Interviewer: What surface does this nanobody cover?

Designer: A patch of a DinB-like domain-containing protein from Rhodococcus, where tryptophan-rich helices meet loops bearing hydrophobic and acidic residues. Every structure and outcome here is computed, not measured.

Interviewer: The target sequence is: MPSDTLPLAARTLLKQLHLVWLFTEQHVLPRIDKTAVHWEPSSNCVGVRRVDGRLAADWPDETAEVLPEPTIAWLLWHIEWWWTNTVAVCSGGTAVGPDAYEWSGSTDRIRTLRTEWAALLETADIEKTIVGLMPEPTPLWEVAGWVNFELAKNVSEISQVLTRKANTPG

The starting binder is: EVQLVESGGGLVQAGGSLRLFCAASGFTLSNYAIAWLRQAPGKRREWVALINDKGKAWYADSVKDRFTISRDNAKNTVSLQMNSLKPEDTAIYFCARIEGLQMALWGQGTQVTVSS

Structure prediction before any mutation:
């Protein structure tokens, strides 16, 4: 539970994170199994595959007329990558590019990231300026609003892939 | 094919100048903010300069007043003019496109070596 002594912005962001995480933990993560994680919703997908001993995420062709659909593995990698970068940058570190981030292969790292992110929001100066995540230097409270939004968006995408798989014969 | 390619690195004497270029292919740079970062041997990668899609620029304290980032939308490039170079500026320099909440689409980097 967020402390009543925290700034209102931090308390609001922590409550938003709690709501997103409740959905994630209760309705999304338990449904992910080995048959779902690499399931392709169509013939035009981006995923994660082992290439030369590394788990490598596909890059979508940004010039394509029809954008590919992500697999659950890709979405999990994507959440890990941007959230690891976010925690690092907000703590005074730097981001790494997508080619430099290898997927953990499970949901455990995302659970750890939730804990680290919550702890950061509970302790950081919510007004401090963050550089490297947004197109401009941006205060942490605004960055955090975008972070919680992106998490909700990506988790909802996973949920839709799971629902689509459940409703597809075969 | 979407990519960023850095160029213009090399060996230079302390006090000298270099101009780095970041060229985009497969997409329009004018729609994006671009950052320059650097990585010295044995150190973490650090940001150096950032330019937004409207041309406003920001700099790390260590390079402020010596480095200038600029964009040339007609050539689809961003450049970093580096003046009054010091040995501690020795590093591999990378450019990156800002996408949503993070730097993405990194080049392979260009080596800058500043000798005393």

Numbering runs sequentially along each chain, not by an antibody scheme. In the binder's CDR3 loop, Glu99 sits near target Glu62. Which direction does binding move with Glu99Lys?

Designer: Upward, in the prediction, so this becomes the running best. Lys99 only grazes Glu62, suggesting that the gain comes from removing repulsion between two acids.

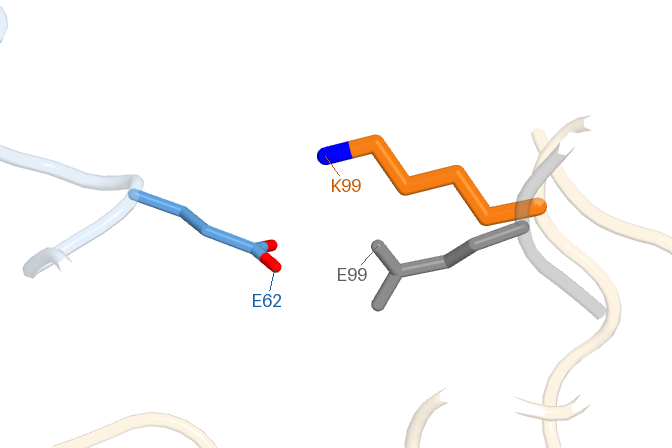
Glu99Lys beside target Glu62, with the old side chain gray, the new one orange and target residues blue. Dashes in these pictures mark polar contacts in a single prediction; the description keeps to bonds found in a majority of the models.

Interviewer: CDR3's Arg97 forms a salt bridge with target Glu62. With Arg97His, does the binder hold on any differently?

Designer: Yes, it is predicted to lose hold. His97 has no steady partner, although binder Tyr32 gains a hydrogen bond to Glu62. Shorter and mostly neutral, histidine probably cannot replace the bridge.

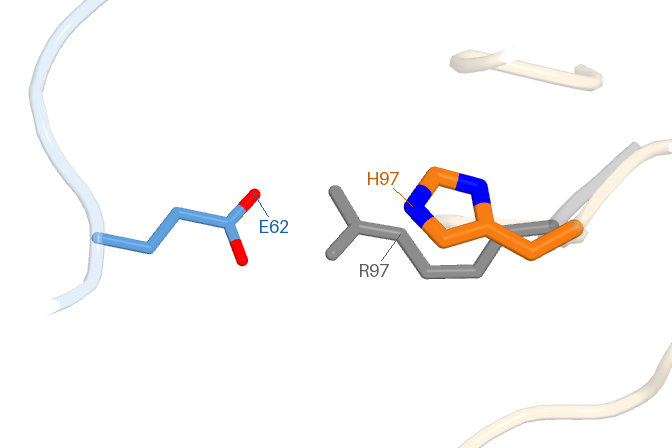
Arg97His beside target Glu62.

Interviewer: CDR1's Ala33 rests against target Pro135, Arg97 pairs with target Glu62, and CDR3's Gly100 brushes target Leu133 and Met134. Will Ala33Leu+Arg97Val+Gly100Val bind worse?

Designer: Yes, far worse by prediction, with no reliable placement on the target. Losing the salt bridge and adding bulk may both matter, but their effects cannot be separated.

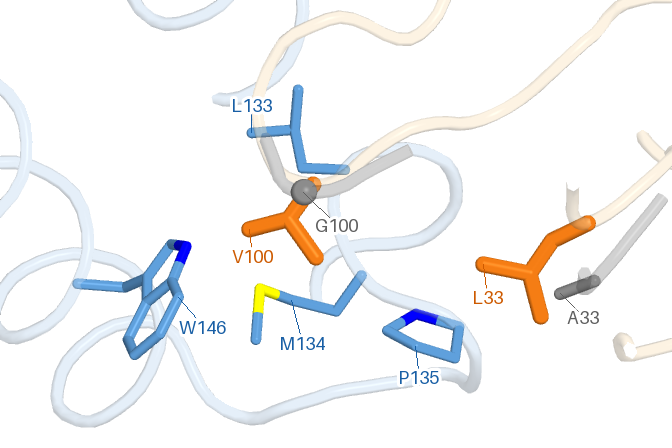
Gly100Val and Ala33Leu with target Leu133, Met134, Pro135 and Trp146.

Interviewer: CDR2's Asn52 hydrogen-bonds to target Glu136. In CDR3, Ile98 lies against target Gly132 and Met134, while Gln102 bonds to target His78 and touches Trp81. Does binding get worse or better with Asn52Glu+Ile98Asp+Gln102Arg?

Designer: Far worse, the prediction says, and the binder's position becomes uncertain. Possible causes include an acid beside Glu136 and a charge in a hydrophobic contact.

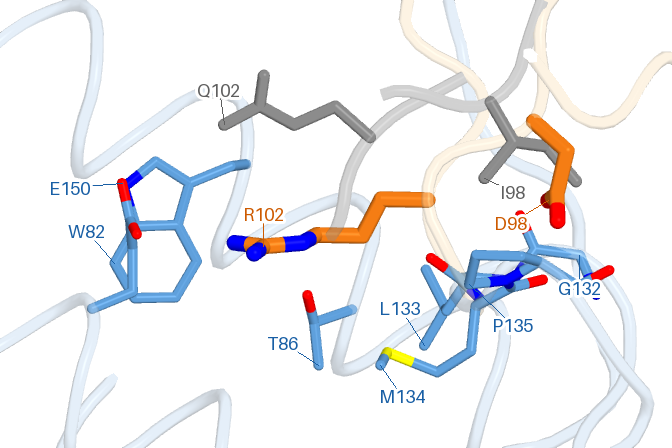
Gln102Arg and Ile98Asp, laid onto the earlier pose, with target Trp82, Gly132, Met134 and Glu150.

Interviewer: CDR3's Leu101 nestles against Trp146, Val147 and Glu150 on a target helix. Is Leu101Asp an upgrade or a downgrade?

Designer: A predicted downgrade. That packing disappears, and Asp101 sits near the similarly charged Glu150. This spot appears to suit a hydrophobic side chain.

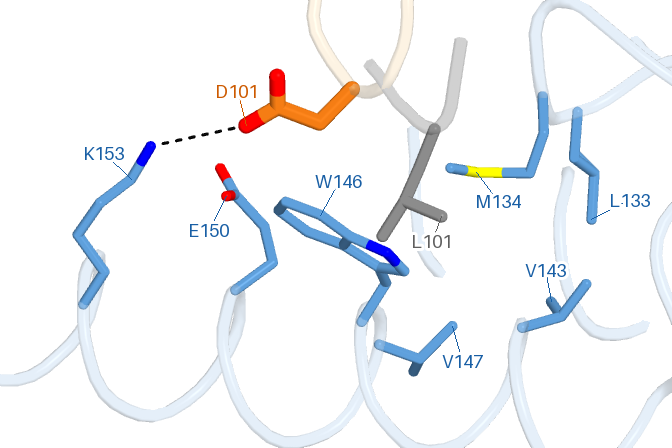
Leu101Asp with target Trp146, Val147 and Glu150.

Interviewer: Binder Ile98 contacts target Gly132 and Met134. Does Ile98Val undermine what the running best does well?

Designer: Yes, it undermines predicted binding. Valine still touches both and adds target Leu133, so the contacts don't explain the loss.

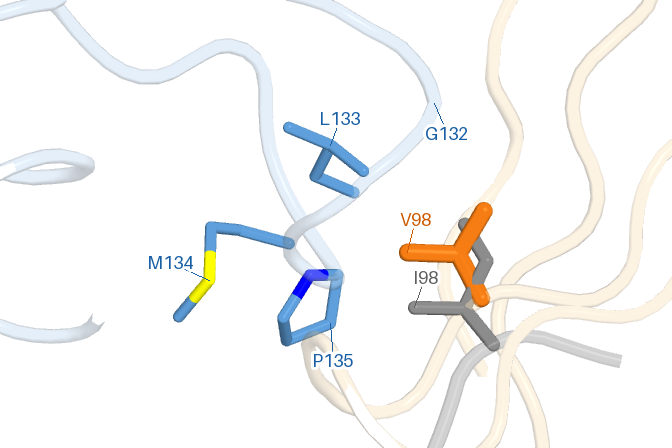
Ile98Val with target Gly132, Leu133 and Met134.

Interviewer: CDR3's Ala104 lies against target Trp59 and Trp81. Which way does binding move with Ala104Glu?

Designer: Upward, as modelled, and the mutation joins Lys99 in the running best. Glu104 keeps Trp81 but approaches the target's acidic Glu62, and binder Trp106 loses target Val96 and Gly97. The benefit may be indirect: binder Gln102 gains hydrogen bonds to target Asn85 and the Trp82 backbone.

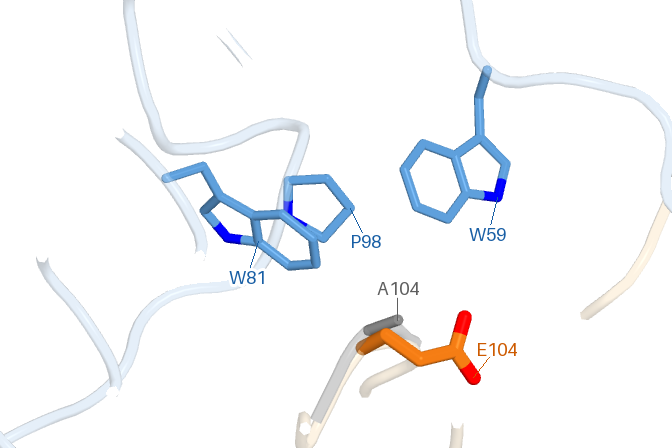
Ala104Glu with target Trp59, Trp81 and Pro98.

Interviewer: Binder Gln102 now touches target Trp81 and Trp82, hydrogen-bonding to Asn85, Thr86 and the Trp82 backbone. Does Gln102Glu change the binder's hold?

Designer: Yes, the predicted hold weakens. Glu102 keeps Trp81 but trades those bonds for one to target His78. Glutamate lacks glutamine's hydrogen-bond donor, which probably matters in this version of the loop.

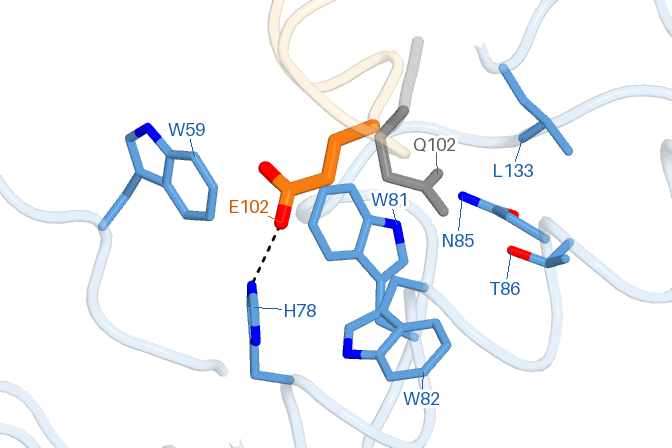
Gln102Glu with target His78, Trp81, Trp82, Asn85 and Thr86.

Interviewer: Binder Gly100 has no consistent partner. Is Gly100His going to bind worse?

Designer: No, about equally in the prediction, so the running best stays. His100 meets target Met134, Pro135 and Trp146, and binder Leu101 gains a backbone hydrogen bond with target Leu133. Losses may offset this, including Gln102's bond to target Trp82 and a salt bridge that Lys99 makes with target Glu62 in the running best.

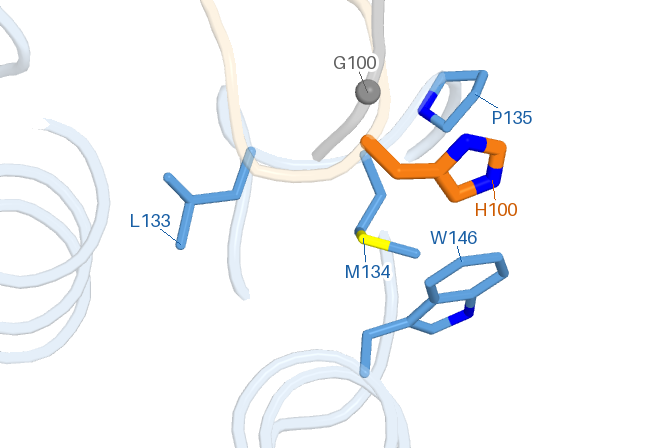
Gly100His with target Met134, Pro135 and Trp146.

Interviewer: Binder Leu101 touches target Met134, Trp146 and Glu150, Gln102 has its hydrogen-bond network, and Glu104 contacts target Trp81. Is binding worse or better with Leu101Phe+Gln102Ser+Glu104Ala?

Designer: Worse, as computed. Phe101 fits against target Trp146, Val147 and Glu150, but Ser102 only skims target Trp81 and Trp82, and Ala104 hardly reaches Trp81. The lost network is a plausible cause, though this step doesn't isolate it.

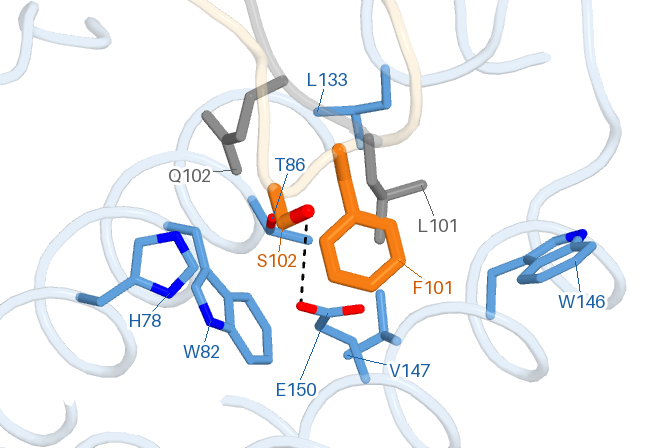
Leu101Phe and Gln102Ser with target Trp82, Trp146, Val147 and Glu150.

Interviewer: In CDR2, Leu50 leans on target Glu136 and Pro137, and Asn52 grazes target Pro135. Binder Glu104 touches target Trp81, near Glu62. Is Leu50Ile+Asn52Gly+Glu104Leu an upgrade or a downgrade?

Designer: A large predicted downgrade. No dependable pose emerges, so contacts cannot tell us which mutation is responsible.

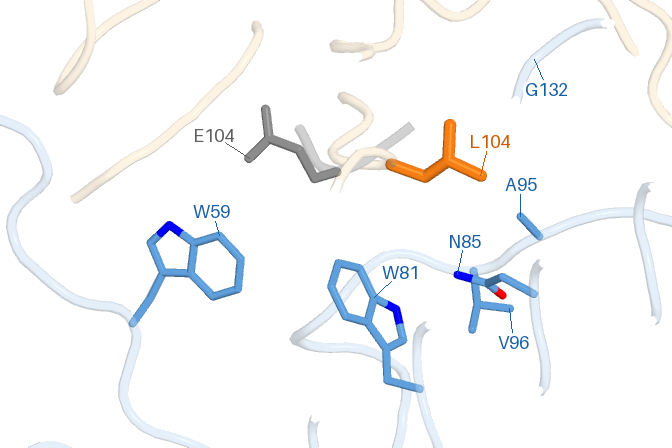
Glu104Leu with target Trp59, Trp81 and Asn85.

Interviewer: Binder Gly100 still lacks a steady partner, Gln102 bonds to target Trp82, Asn85 and Thr86, and Glu104 lies on target Trp81 near Glu62. Does Gly100His+Gln102Glu+Glu104Ala undermine the running best?

Designer: No, it builds on it, with a large predicted gain, and is carried forward. His100 meets target Met134, Pro135 and Trp146. Glu102 bonds to target His78 and touches Trp81, while Ala104 rests on target Trp81 and Pro98. Framework Arg45 gains a bond to the target's Ala95 backbone, though Lys99 loses its salt bridge.

Separately, His100 makes no clear difference and Glu102 hurts, both with Glu104 present. Perhaps removing that nearby acid lets the loop accommodate Glu102, but the credit belongs to the combination.

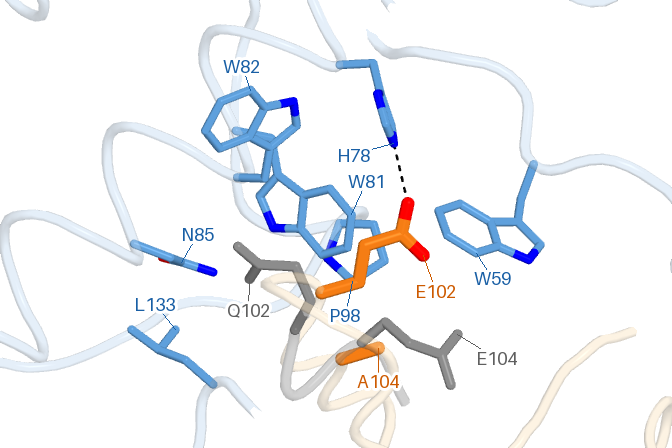
Gln102Glu and Glu104Ala with target His78, Trp81 and Pro98.

Interviewer: With binder His100 against target Met134, Pro135 and Trp146, which direction does His100Pro move binding?

Designer: Downward, in the model. Proline keeps Met134 and Trp146 but loses Pro135. Binder Ile98 loses target Leu133, and Glu102 approaches the target's acidic Glu150. Proline's rigid backbone may reshape the loop.

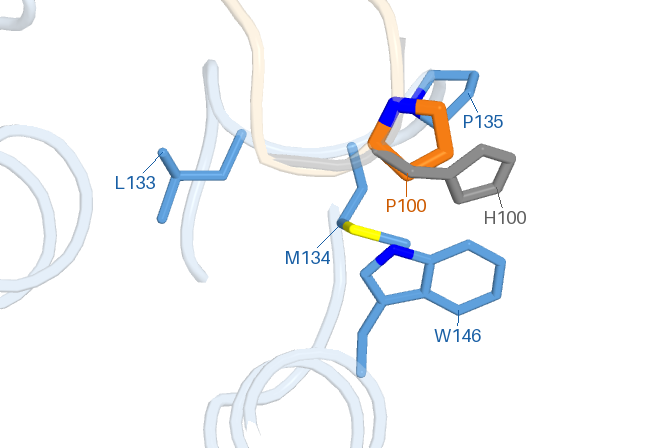
His100Pro with target Met134, Pro135 and Trp146.

Interviewer: CDR2's Trp58 covers target Glu136 and Pro137, and His100 has those same three partners. Binder Leu101 contacts target Trp82, Trp146, Val147 and Glu150, with a backbone bond to Leu133. Does Trp58Pro+His100Ile+Leu101Tyr hold on any differently?

Designer: Yes, its predicted hold is far weaker, with no trustworthy pose. Proline removes a broad aromatic surface and tyrosine might crowd the helices, but no single cause is established.

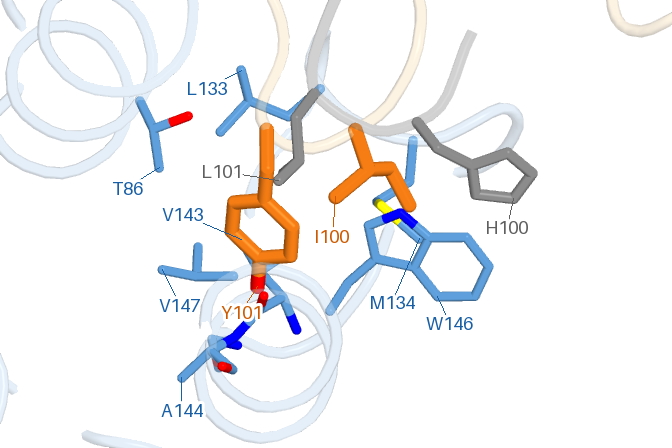
Leu101Tyr and His100Ile, laid onto the earlier pose, with target Leu133, Met134, Trp146 and Val147.

Interviewer: CDR1's Tyr32 only brushes target Glu62. Will Tyr32Met bind worse?

Designer: Yes, far worse by prediction. Met32 finds no steady partner, and binder Arg45, Ala104 and Trp106 lose contacts with target Ala95, Pro98 and Trp59, respectively. Tyrosine may help support the binder's overall seating.

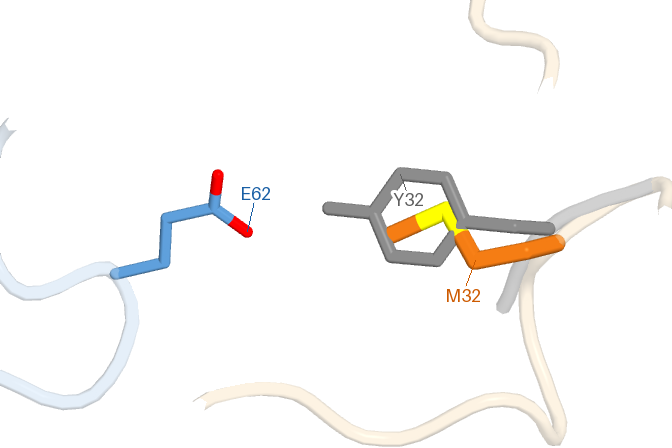
Tyr32Met near target Glu62.

Interviewer: From that same light contact with target Glu62, does binding get worse or better with Tyr32Phe?

Designer: Worse is the prediction, though less so than with methionine. Phe32 has no lasting contact. Binder Met103 gains target Ala95, but Arg45 loses its bond there, and Val2 and Ile98 lose target Trp59 and Leu133, respectively. Tyrosine's ring and hydroxyl both seem to contribute.

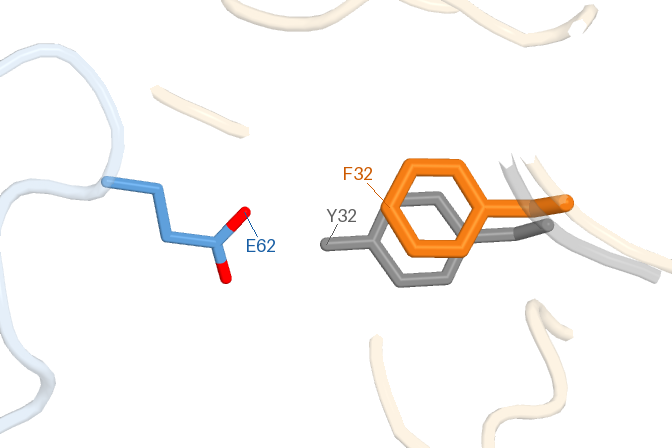
Tyr32Phe near target Glu62.

Interviewer: Binder His100 touches target Met134, Pro135 and Trp146, Glu102 engages target His78 and Trp81, and Ala104 meets target Trp81 and Pro98. Is His100Gly+Glu102Gly+Ala104Gly an upgrade or a downgrade?

Designer: A large computed downgrade. Gly102's backbone bonds to target Asn85 and Thr86, but the other two glycines make only glancing contact, and framework contacts with target Trp59 disappear. Removing the side chains probably costs packing and loosens the loop.

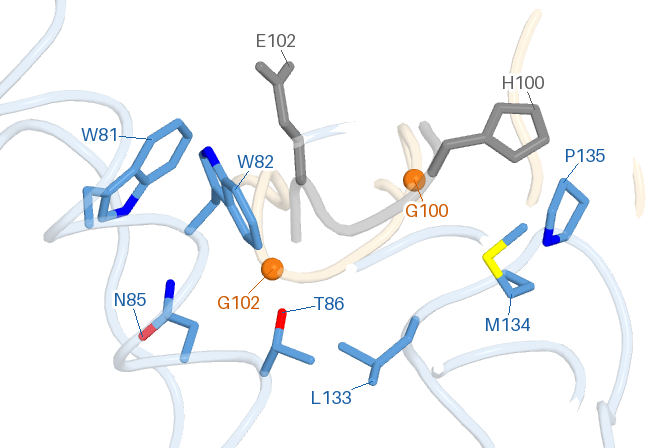
Glu102Gly and His100Gly with target Trp81, Asn85, Thr86 and Met134.

Interviewer: Which design is best overall?

Designer: The one carrying Glu99Lys+Gly100His+Gln102Glu, with Ala104 restored. It is predicted to bind far better than the start, through a confidently modelled interface.

Its sequence is: EVQLVESGGGLVQAGGSLRLFCAASGFTLSNYAIAWLRQAPGKRREWVALINDKGKAWYADSVKDRFTISRDNAKNTVSLQMNSLKPEDTAIYFCARIKHLEMALWGQGTQVTVSS

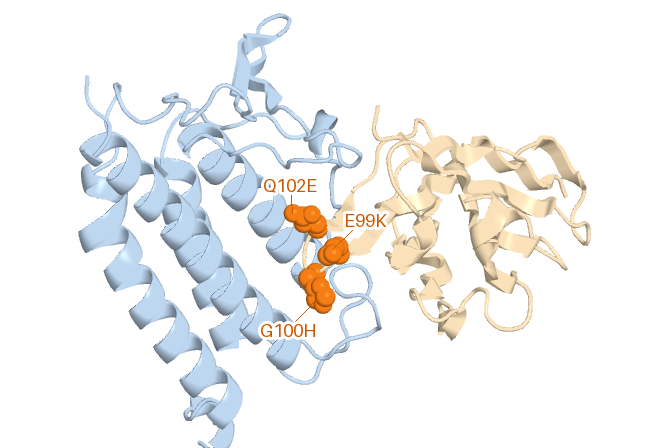
The final complex, with the target pale blue, the binder pale orange and side chains that differ from the start as orange spheres.

Interviewer: What does this target want from a binder?

Designer: The predictions favor an interface led by CDR3. Near target Glu62, they favor Arg97 for its salt bridge and lysine over glutamate at 99. Against the target's Gly132 to Pro135 loop and Trp146 helix, they favor hydrophobic Ile98 and Leu101. His100, Glu102 and small Ala104 work as a set, with Glu102 bonding to target His78. Outside CDR3, they favor keeping Tyr32 despite its minimal contact. Binder Leu50, Asn52 and Trp58, around target Glu136, also look worth keeping, though that evidence comes only from combined mutations.

They disfavor an acid at binder position 101, a shorter side chain at 98, proline at 100, and stripping positions 100, 102 and 104 together to glycine.